The target was a DUF7344 domain-containing protein from Haloplanus salinus, or possibly a single domain of it. Its binding site was almost entirely helical, a surface of aromatic and aliphatic side chains bordered by charged ones.

Here is the target sequence: MDPHSSDVDTEAFDVQSHHIDTVFDLLRDRRRRYVLYALDDADGSVVPLEDVVEAVLTYEASVGETGERPPGQVVRTNLVHAHLPRLSSAGVIERNARTGEIRVDAHPLLDEWLGRVRSLEHE

And here is the 67-residue minibinder we started from: ESEFERVLREAASDDPLARFFAQQFRDKAEEFRRAGNPELYRRFVRAAVPPLREFIDPLFAERIRRQ

Modelled complex:
């Protein structure tokens, strides 16, 4: 009996549980979802930060009762300091500090859930 | 009714996103149960409750305020 077989099963569980927890954490925040939608809508895998900010402002205006756009600088600061770092830590994006451009990396479980969540959110 | 099942039931009420997330956690937990691994099942469901409650509790409080 190979004792590593039991250890491998536990390792697989920890990896699967971590992936689900990570994807849920990324998708639970509405503004972070709008960031992900904006990246998904972009024509390429490299997206300027300001395009993401503009898309988020547009999404947030469309769901507000008044149609008012949120303050652009407040949103930009929140993305840069809260949401983009979290996405980067999860391996979903890479930020070029010199250019401010965002590269989107494939993340199969997130990509699958994002499509489902996007459909449900706009019902 | 376990705490996990209670959280999933509360999540499934009025919010389509909450229902979707609850279903994903339910499906994964059932996968572990069907694999005949009751210890991994218990670890998974125990770990799932706090983050699901953190997501759901603001929705539940909002619903109560509107009553």
């Amino acid at each position: 009996m190979d004792p590593h077989s039991s250890d491998v099963d536990t390792e697989a569980f920890d990896v699967q549980s971590h992936h689900i927890d990570t994807v849920f954490d990324l998708l639970r925040d509405r503004r972070r979802r709008y960031v992900l939608y904006a990246l998904d809508d972009a024509d390429g895998s490299v997206v300027p930060l300001e395009d993401v900010v503009e898309a988020v402002l547009t999404y947030e205006a469309s769901v507000g009762e008044t149609g008012e756009r949120p303050p652009g600088q407040v949103v930009r600061t929140n993305l840069v300091h809260a949401h983009l770092p979290r996405l980067s830590s999860a391996g979903v994006i890479e930020r070029n500090a010199r250019t401010g451009e965002i590269r989107v990396d494939a993340h199969p479980l997130l990509d699958e859930w994002l499509g489902r969540v996007r459909s449900l959110e706009h019902e | 009714e376990s705490e996990f099942e209670r959280v999933l039931r509360e999540a499934a009420s009025d919010d389509p996103l909450a229902r979707f997330f609850a279903q994903q956690f339910r499906d994964k937990a059932e996968e572990f149960r069907r694999a005949g691994n009751p210890e991994l099942y218990r670890r998974f469901v125990r770990a799932a409750v706090p983050p699901l409650r953190e997501f759901i509790d603001p929705l539940f409080a909002e619903r109560i305020r509107r009553q």

The binder laid its second and third helices against the site. Helix 2 covered the target's F24, L27, W113, V117 and L120, both helices reached F13, and helix 3 met D14, F24 and R28.

Nothing here was measured in an experiment; the structures and the effects on binding are all computational predictions. Each variant was built on, and compared with, the best design up to that point, which we will call the reference. Edits always refer to the binder.

## Variant 1: F21→A

Let's begin with F21→A, on helix 2. The binder's F21 sat among the target's F24, L27, W113 and V117. When this variant was assessed, its predicted binding was far weaker than that of the reference. No reliable pose emerged. Alanine keeps only a methyl group, so it probably left a hole among those four hydrophobic side chains.

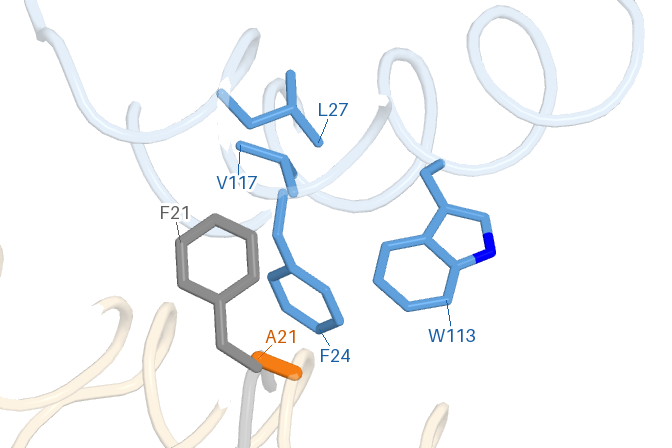
F21→A beside the target's F24, L27, W113 and V117, with the old side chain in gray, the new one in orange and target residues in blue. These views use one predicted model apiece and draw its polar contacts as dashes; some don't hold up in repeat predictions, and the text doesn't count them.

## Variant 2: F21→S

F21→S put a small hydroxyl side chain in place of the same ring, against the same four target residues. The modelled interaction lost a great deal of strength against the reference. The binder could not be placed with confidence. Serine presumably left a similar gap, while offering a polar group to largely oily surroundings.

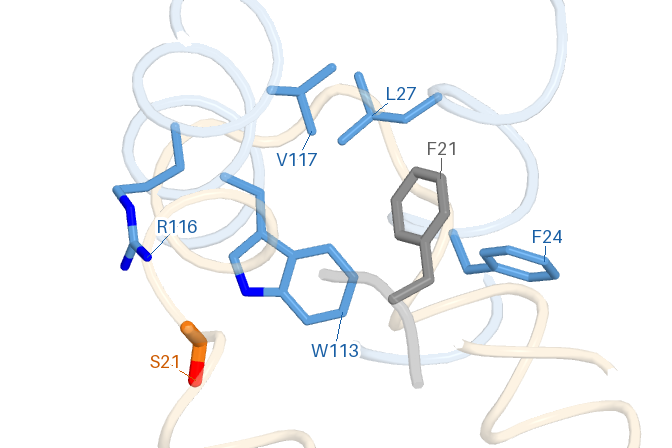
F21→S, overlaid on the earlier design's pose, with the target's F24, L27, W113, R116 and V117.

## Variant 3: Q24→I and F55→L

Here we had two edits, Q24→I on helix 2 and F55→L on helix 3. The binder's Q24 had rested on the target's W113, and its F55 on the target's F24 and R28. Together, these edits sharply weakened predicted binding. There was no trustworthy pose to inspect, and this variant alone could not divide the blame between them.

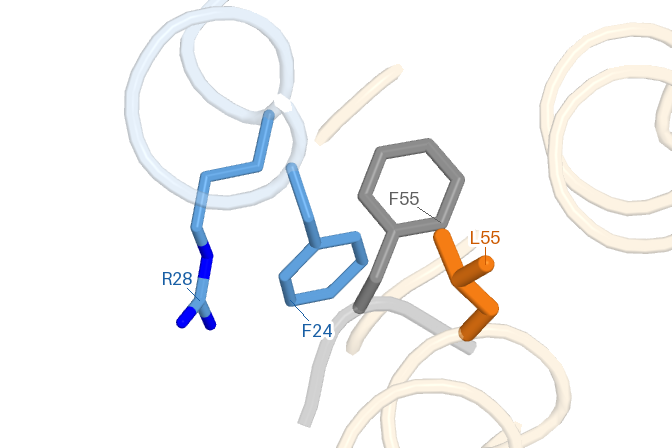
F55→L with the target's F24 and R28.

## Variant 4: F55→L

Now take F55→L by itself, replacing the ring that touched the target's F24 and R28. Bearing this substitution, the binder was predicted to bind much less strongly. Leucine still reached F24 but no longer R28, and the binder's F25 lost its contact with the target's F24. New contacts from the binder's F44, F60 and Q67, to I20, R28 and R30 respectively, did not compensate.

A flat ring can lie along an arginine in a way that leucine cannot, which may explain the loss. Since F55→L was so costly alone, the effect of Q24→I remained unknown.

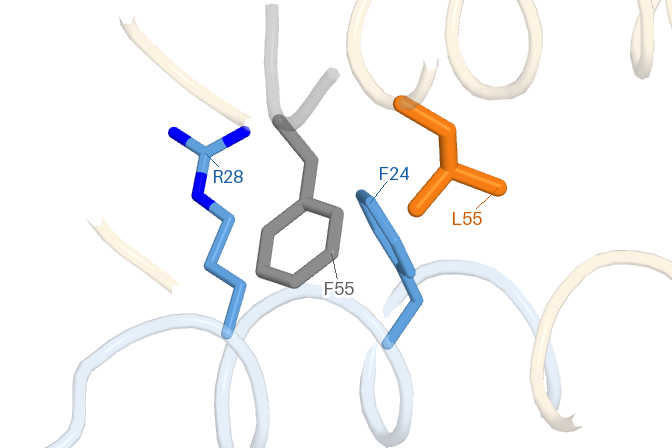
F55→L near the target's F24 and R28.

## Variant 5: F21→L and E54→R

This variant paired F21→L, in the target's hydrophobic cluster around F24 and W113, with E54→R on helix 3. The binder's E54 had lain against the target's R28 and formed a salt bridge with it. The variant was computed to bind far less strongly than the reference. Its pose was uncertain. A smaller side chain in the cluster and a reversed charge were both plausible causes, and the pair did not separate them.

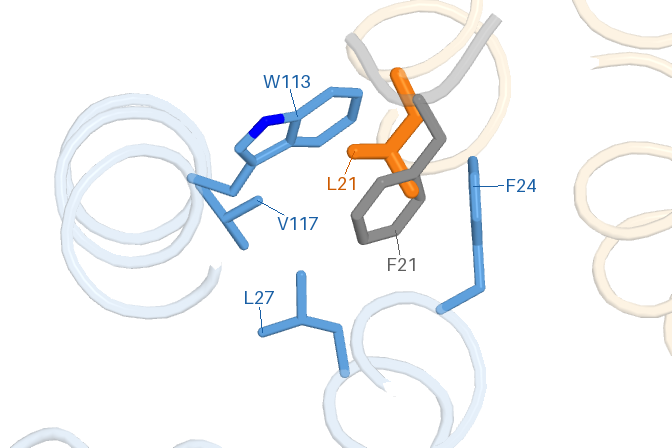
F21→L with the target's F24, L27, W113 and V117.

## Variant 6: P58→M

P58→M changed a helix 3 proline that had no consistent contact with the target. Predicted affinity went up, and this variant became the reference.

Methionine only grazed the target's R28, but contacts shifted elsewhere. The binder's A35 picked up F13, its R43 and F44 let go of F13, and F44 met S17. The backbone of the binder's P51 also gained a hydrogen bond to R28. Proline interrupts a helix's own hydrogen bonding, so replacing it may have let helix 3 settle differently. The methionine's slight contact hardly explained the gain.

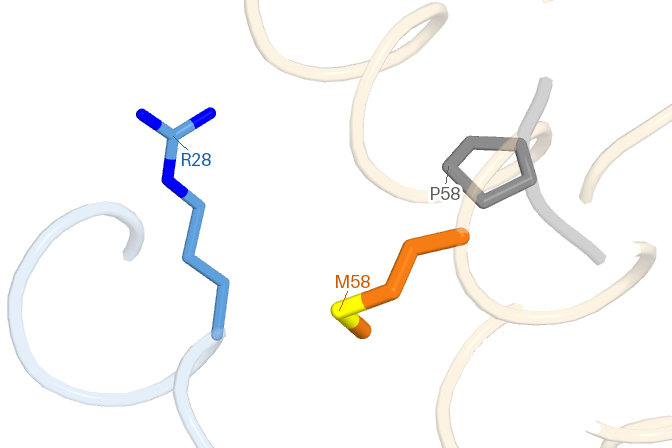
P58→M beside the target's R28.

## Variant 7: P51→I and E54→D

With M58 in place, we come to P51→I and E54→D, both on helix 3. P51 had touched the target's F24 and made that backbone hydrogen bond to R28, while E54 held the salt bridge to R28. This variant's binding was predicted to be much weaker than the reference's. No dependable pose was found. Both edits altered the neighborhood of R28, so either might have been responsible.

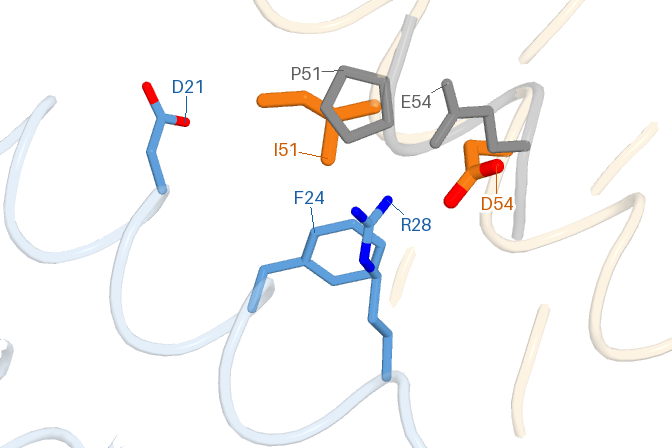
P51→I and E54→D, overlaid on the earlier design's pose, with the target's D21, F24 and R28.

## Variant 8: F21→L

Next came F21→L alone, swapping the ring among the target's F24, L27, W113 and V117 for a branched hydrophobic side chain. The computed interaction lost substantial strength against the reference, and the binder's placement became uncertain. So hydrophobicity was apparently not enough. Taken with alanine and serine, leucine suggested that this spot needed the size and flat shape of phenylalanine.

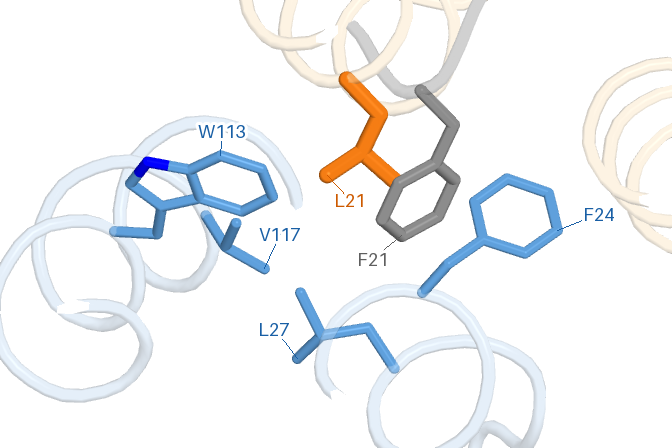
F21→L amid the target's F24, L27, W113 and V117.

## Variant 9: P51→I

P51→I was also tried singly, at the proline that contacted the target's F24 and R28. This edit greatly weakened predicted binding and left no convincing pose. It was therefore damaging without any help from E54→D. Proline's compact ring may have fitted closely against F24, or shaped the backbone that R28 bonded to.

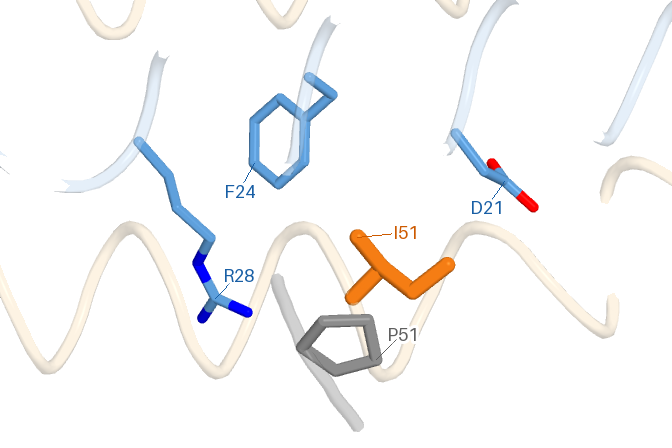
P51→I with the target's D21, F24 and R28.

## Variant 10: R66→K

R66→K lay near the end of helix 3, where the binder's arginine came close to the target's R30, a like charge. With this substitution, the binder was predicted to bind with about the same strength, and the reference stayed as it was. Lysine also sat near R30. Both side chains are positive, so any repulsion probably persisted.

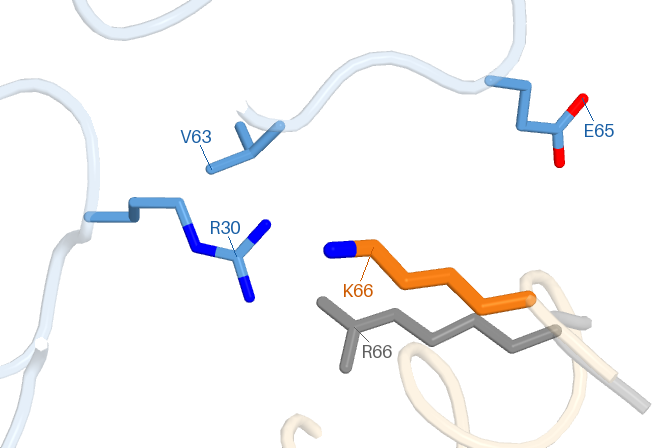
R66→K with the target's R30, V63 and E65.

## Variant 11: F20→L

Back on helix 2, F20→L replaced a ring that lay against the target's W113, R116, V117 and L120. The variant was predicted to bind far less strongly than the reference. No pose could be trusted. Leucine was likely too small to span those residues, and it had no aromatic face to offer the tryptophan or arginine.

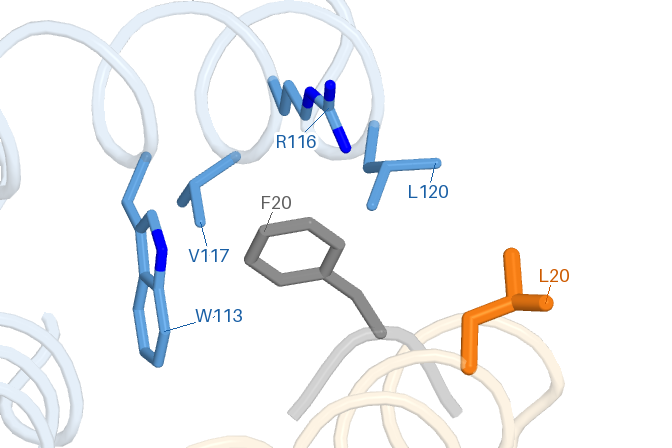
F20→L, overlaid on the earlier design's pose, with the target's W113, R116, V117 and L120.

## Variant 12: F21→N and L40→I

This one combined F21→N with L40→I. F21 occupied the target's hydrophobic cluster, while L40, on helix 3, touched the target's T10 and F13. Predicted affinity dropped steeply, with no reliable pose. A smaller, polar asparagine would fit the pattern of losses at position 21, but neither edit was isolated, and the isoleucine's effect stayed unknown.

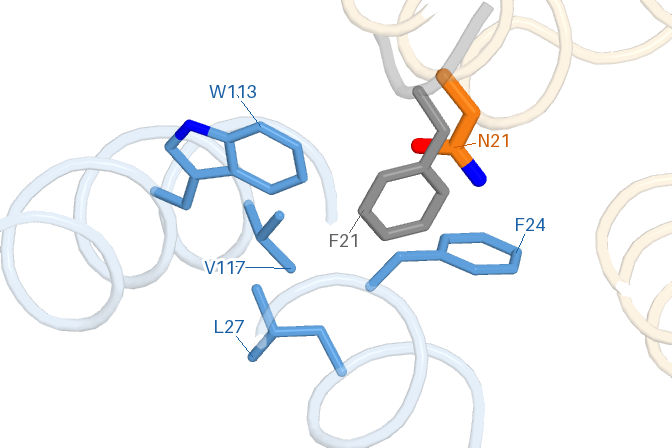
F21→N, overlaid on the earlier design's pose, with the target's F24, L27, W113 and V117.

## Variant 13: K28→H and P38→E

Now consider K28→H and P38→E. On helix 2, K28 had hydrogen-bonded to the target's Q16 and leaned on I20; P38, at the start of helix 3, had no lasting target contact. The modelled binding of this variant was stronger than that of the reference, so both edits were carried forward.

Histidine nestled against the target's Q16, S17 and I20, and made hydrogen bonds to S17, including its backbone. E38 made no regular contact. A ring that can both pack and hydrogen-bond seems well suited to this partly polar patch. Still, the glutamate could have helped through the binder's own structure, so the credit belongs to the pair.

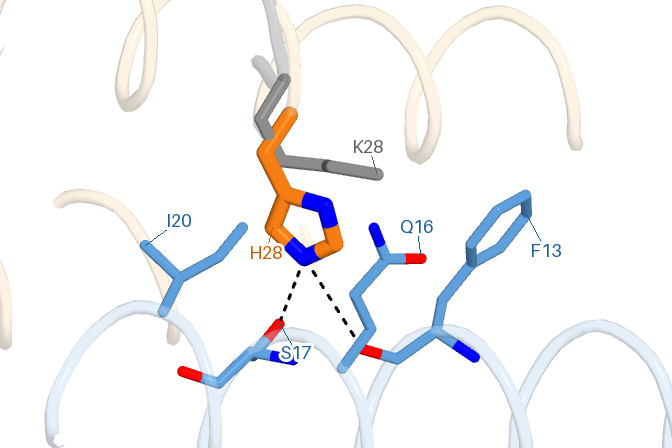
K28→H with the target's F13, Q16, S17 and I20.

## Variant 14: E54→D

E54→D, on its own, shortened the side chain that formed the salt bridge with the target's R28. The predicted interaction kept roughly the strength of the reference, and the edit was not adopted. Aspartate made only marginal contact with R28. A well-formed salt bridge thus seemed dispensable, at least while a negative charge remained nearby.

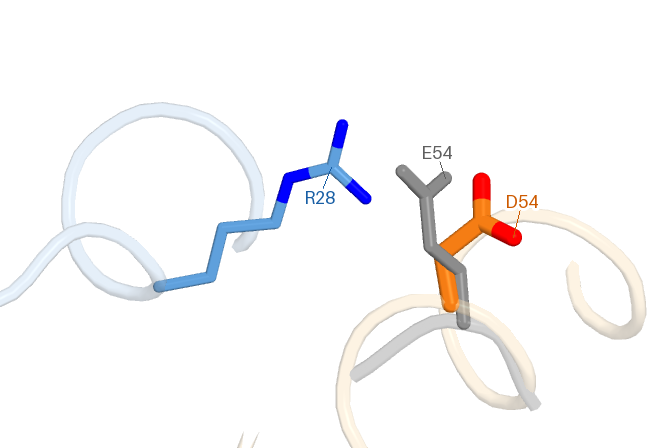
E54→D beside the target's R28.

## Variant 15: E54→R

E54→R reversed the charge of that same partner of the target's R28. This edit markedly weakened predicted binding. The new arginine found no stable contact, and over on helix 2 the binder's H28 lost its packing with Q16 and S17 and a hydrogen bond to S17. Given that aspartate was tolerated, the likely problem was a positive charge facing R28.

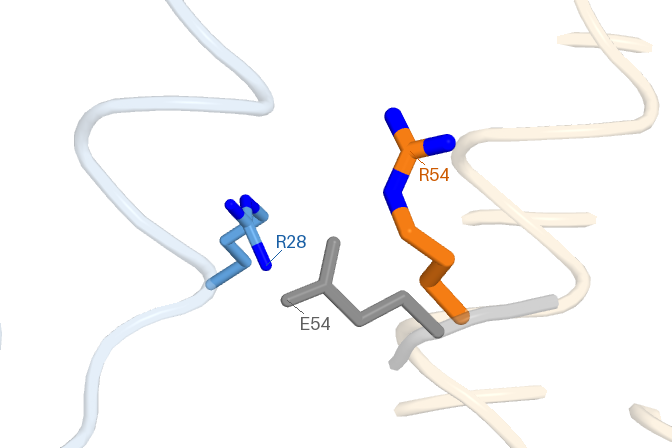
E54→R beside the target's R28.

## Variant 16: L40→K

L40→K introduced a charge where the binder's leucine, in this reference, rested on the target's T10. Carrying the lysine, the binder was computed to bind much less strongly. The pose shifted, and K40 merely brushed F13. The binder's H28 lost packing and a hydrogen bond with S17, and even its distant P16 came off L120. Leucine may have helped seat this end of the interface in a way that a flexible, charged side chain could not.

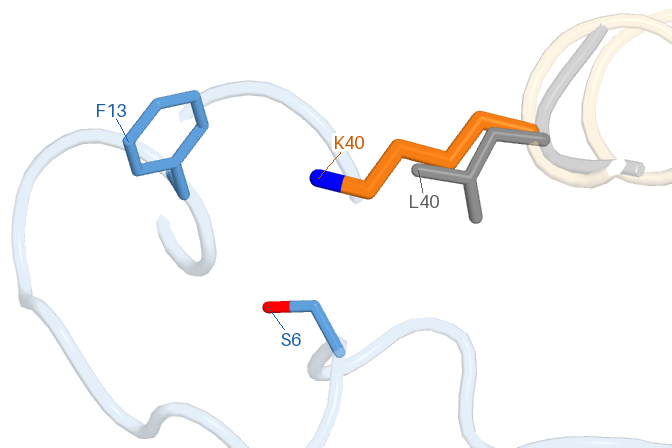
L40→K, with the old binder overlaid on the new pose, near the target's S6 and F13.

## Variant 17: F32→I

F32→I, on helix 2, replaced a ring that lay against the target's F13. The variant was predicted to bind more strongly than the reference, and it took over that role. Isoleucine kept the contact with F13, while the binder's L40 moved from T10 to D14. Perhaps the smaller side chain let the helices sit more comfortably around F13, although the contacts did not establish why it helped.

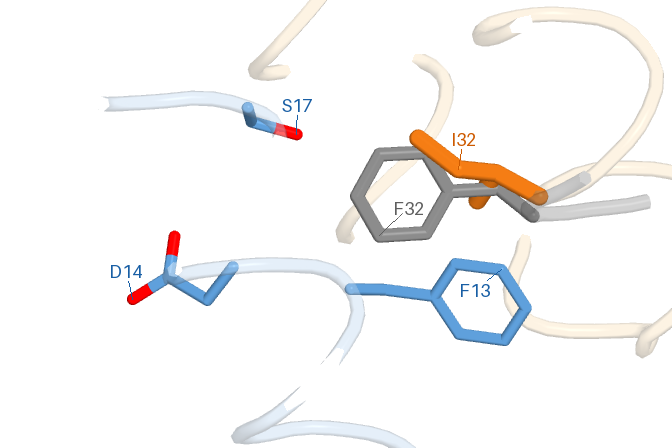
F32→I with the target's F13, D14 and S17.

## Variant 18: F44→L and P51→F

F44→L and P51→F both lay on helix 3. F44 had touched the target's S17 and I20, and P51 had met F24 and hydrogen-bonded to R28 through its backbone. Predicted affinity fell a long way, and no credible pose remained. Losing the proline echoed what we saw with P51→I, but the smaller side chain at position 44 may also have contributed.

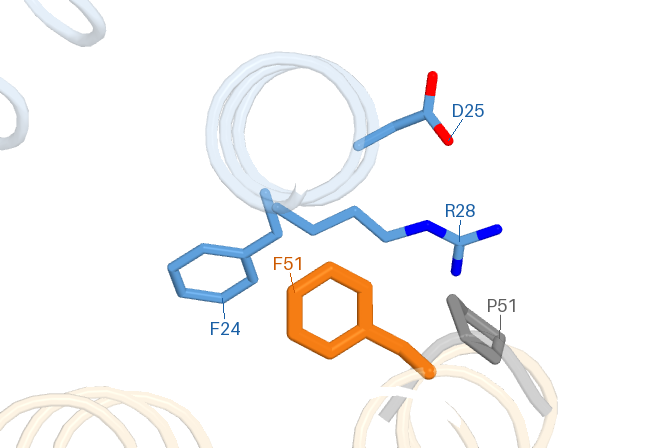
P51→F with the target's F24, D25 and R28.

## Variant 19: P16→R

P16→R changed the proline at the start of helix 2, which rested on the target's L120. Binding by this variant was predicted to be far weaker than that of the reference. Its placement was unresolved. A long, charged arginine probably made a poor partner for L120, and the proline may also have helped start the helix.

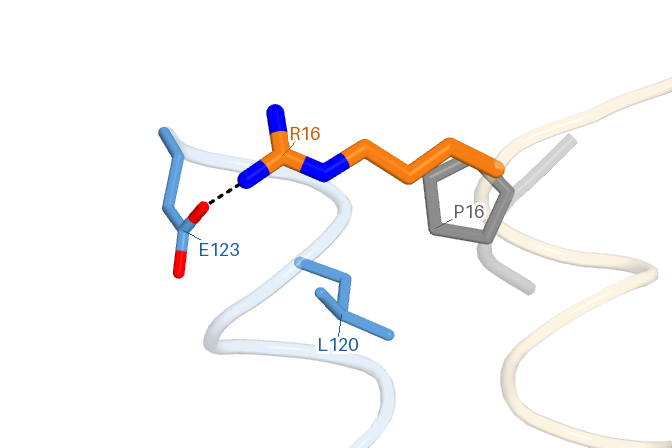
P16→R with the target's L120 and E123.

## What the predictions favor

The best design overall was variant 17, carrying K28→H, F32→I, P38→E and P58→M. Its predicted binding was far stronger than that of the starting design, and its interface was modelled with confidence.

Here is its sequence: ESEFERVLREAASDDPLARFFAQQFRDHAEEIRRAGNEELYRRFVRAAVPPLREFIDMLFAERIRRQ

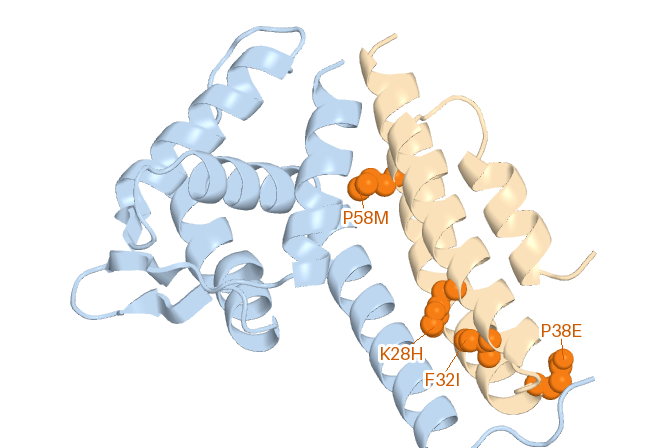
The whole final complex, with the target in pale blue, the binder in pale orange and the side chains that differ from the start as orange spheres.

So what did this target want from a binder? The predictions favored phenylalanine at binder positions 20 and 21, covering the target's hydrophobic patch around W113 and V117, and at 55, against F24 and R28. Leucine was a poor substitute at all three. They also favored keeping the prolines at 16 and 51, which touched L120 and F24, while methionine did better than the non-contacting proline at 58.

Around the target's F13, the preference was for aliphatic side chains, isoleucine at binder position 32 and leucine at 40. Histidine at 28, introduced together with glutamate at 38, supplied packing and hydrogen bonds at the target's S17. Opposite the target's R28, either acidic residue served at position 54. What to avoid, on these predictions, was shrinking the aromatic side chains at 20, 21 or 55, replacing P51, or putting a positive charge at 16, 40 or 54.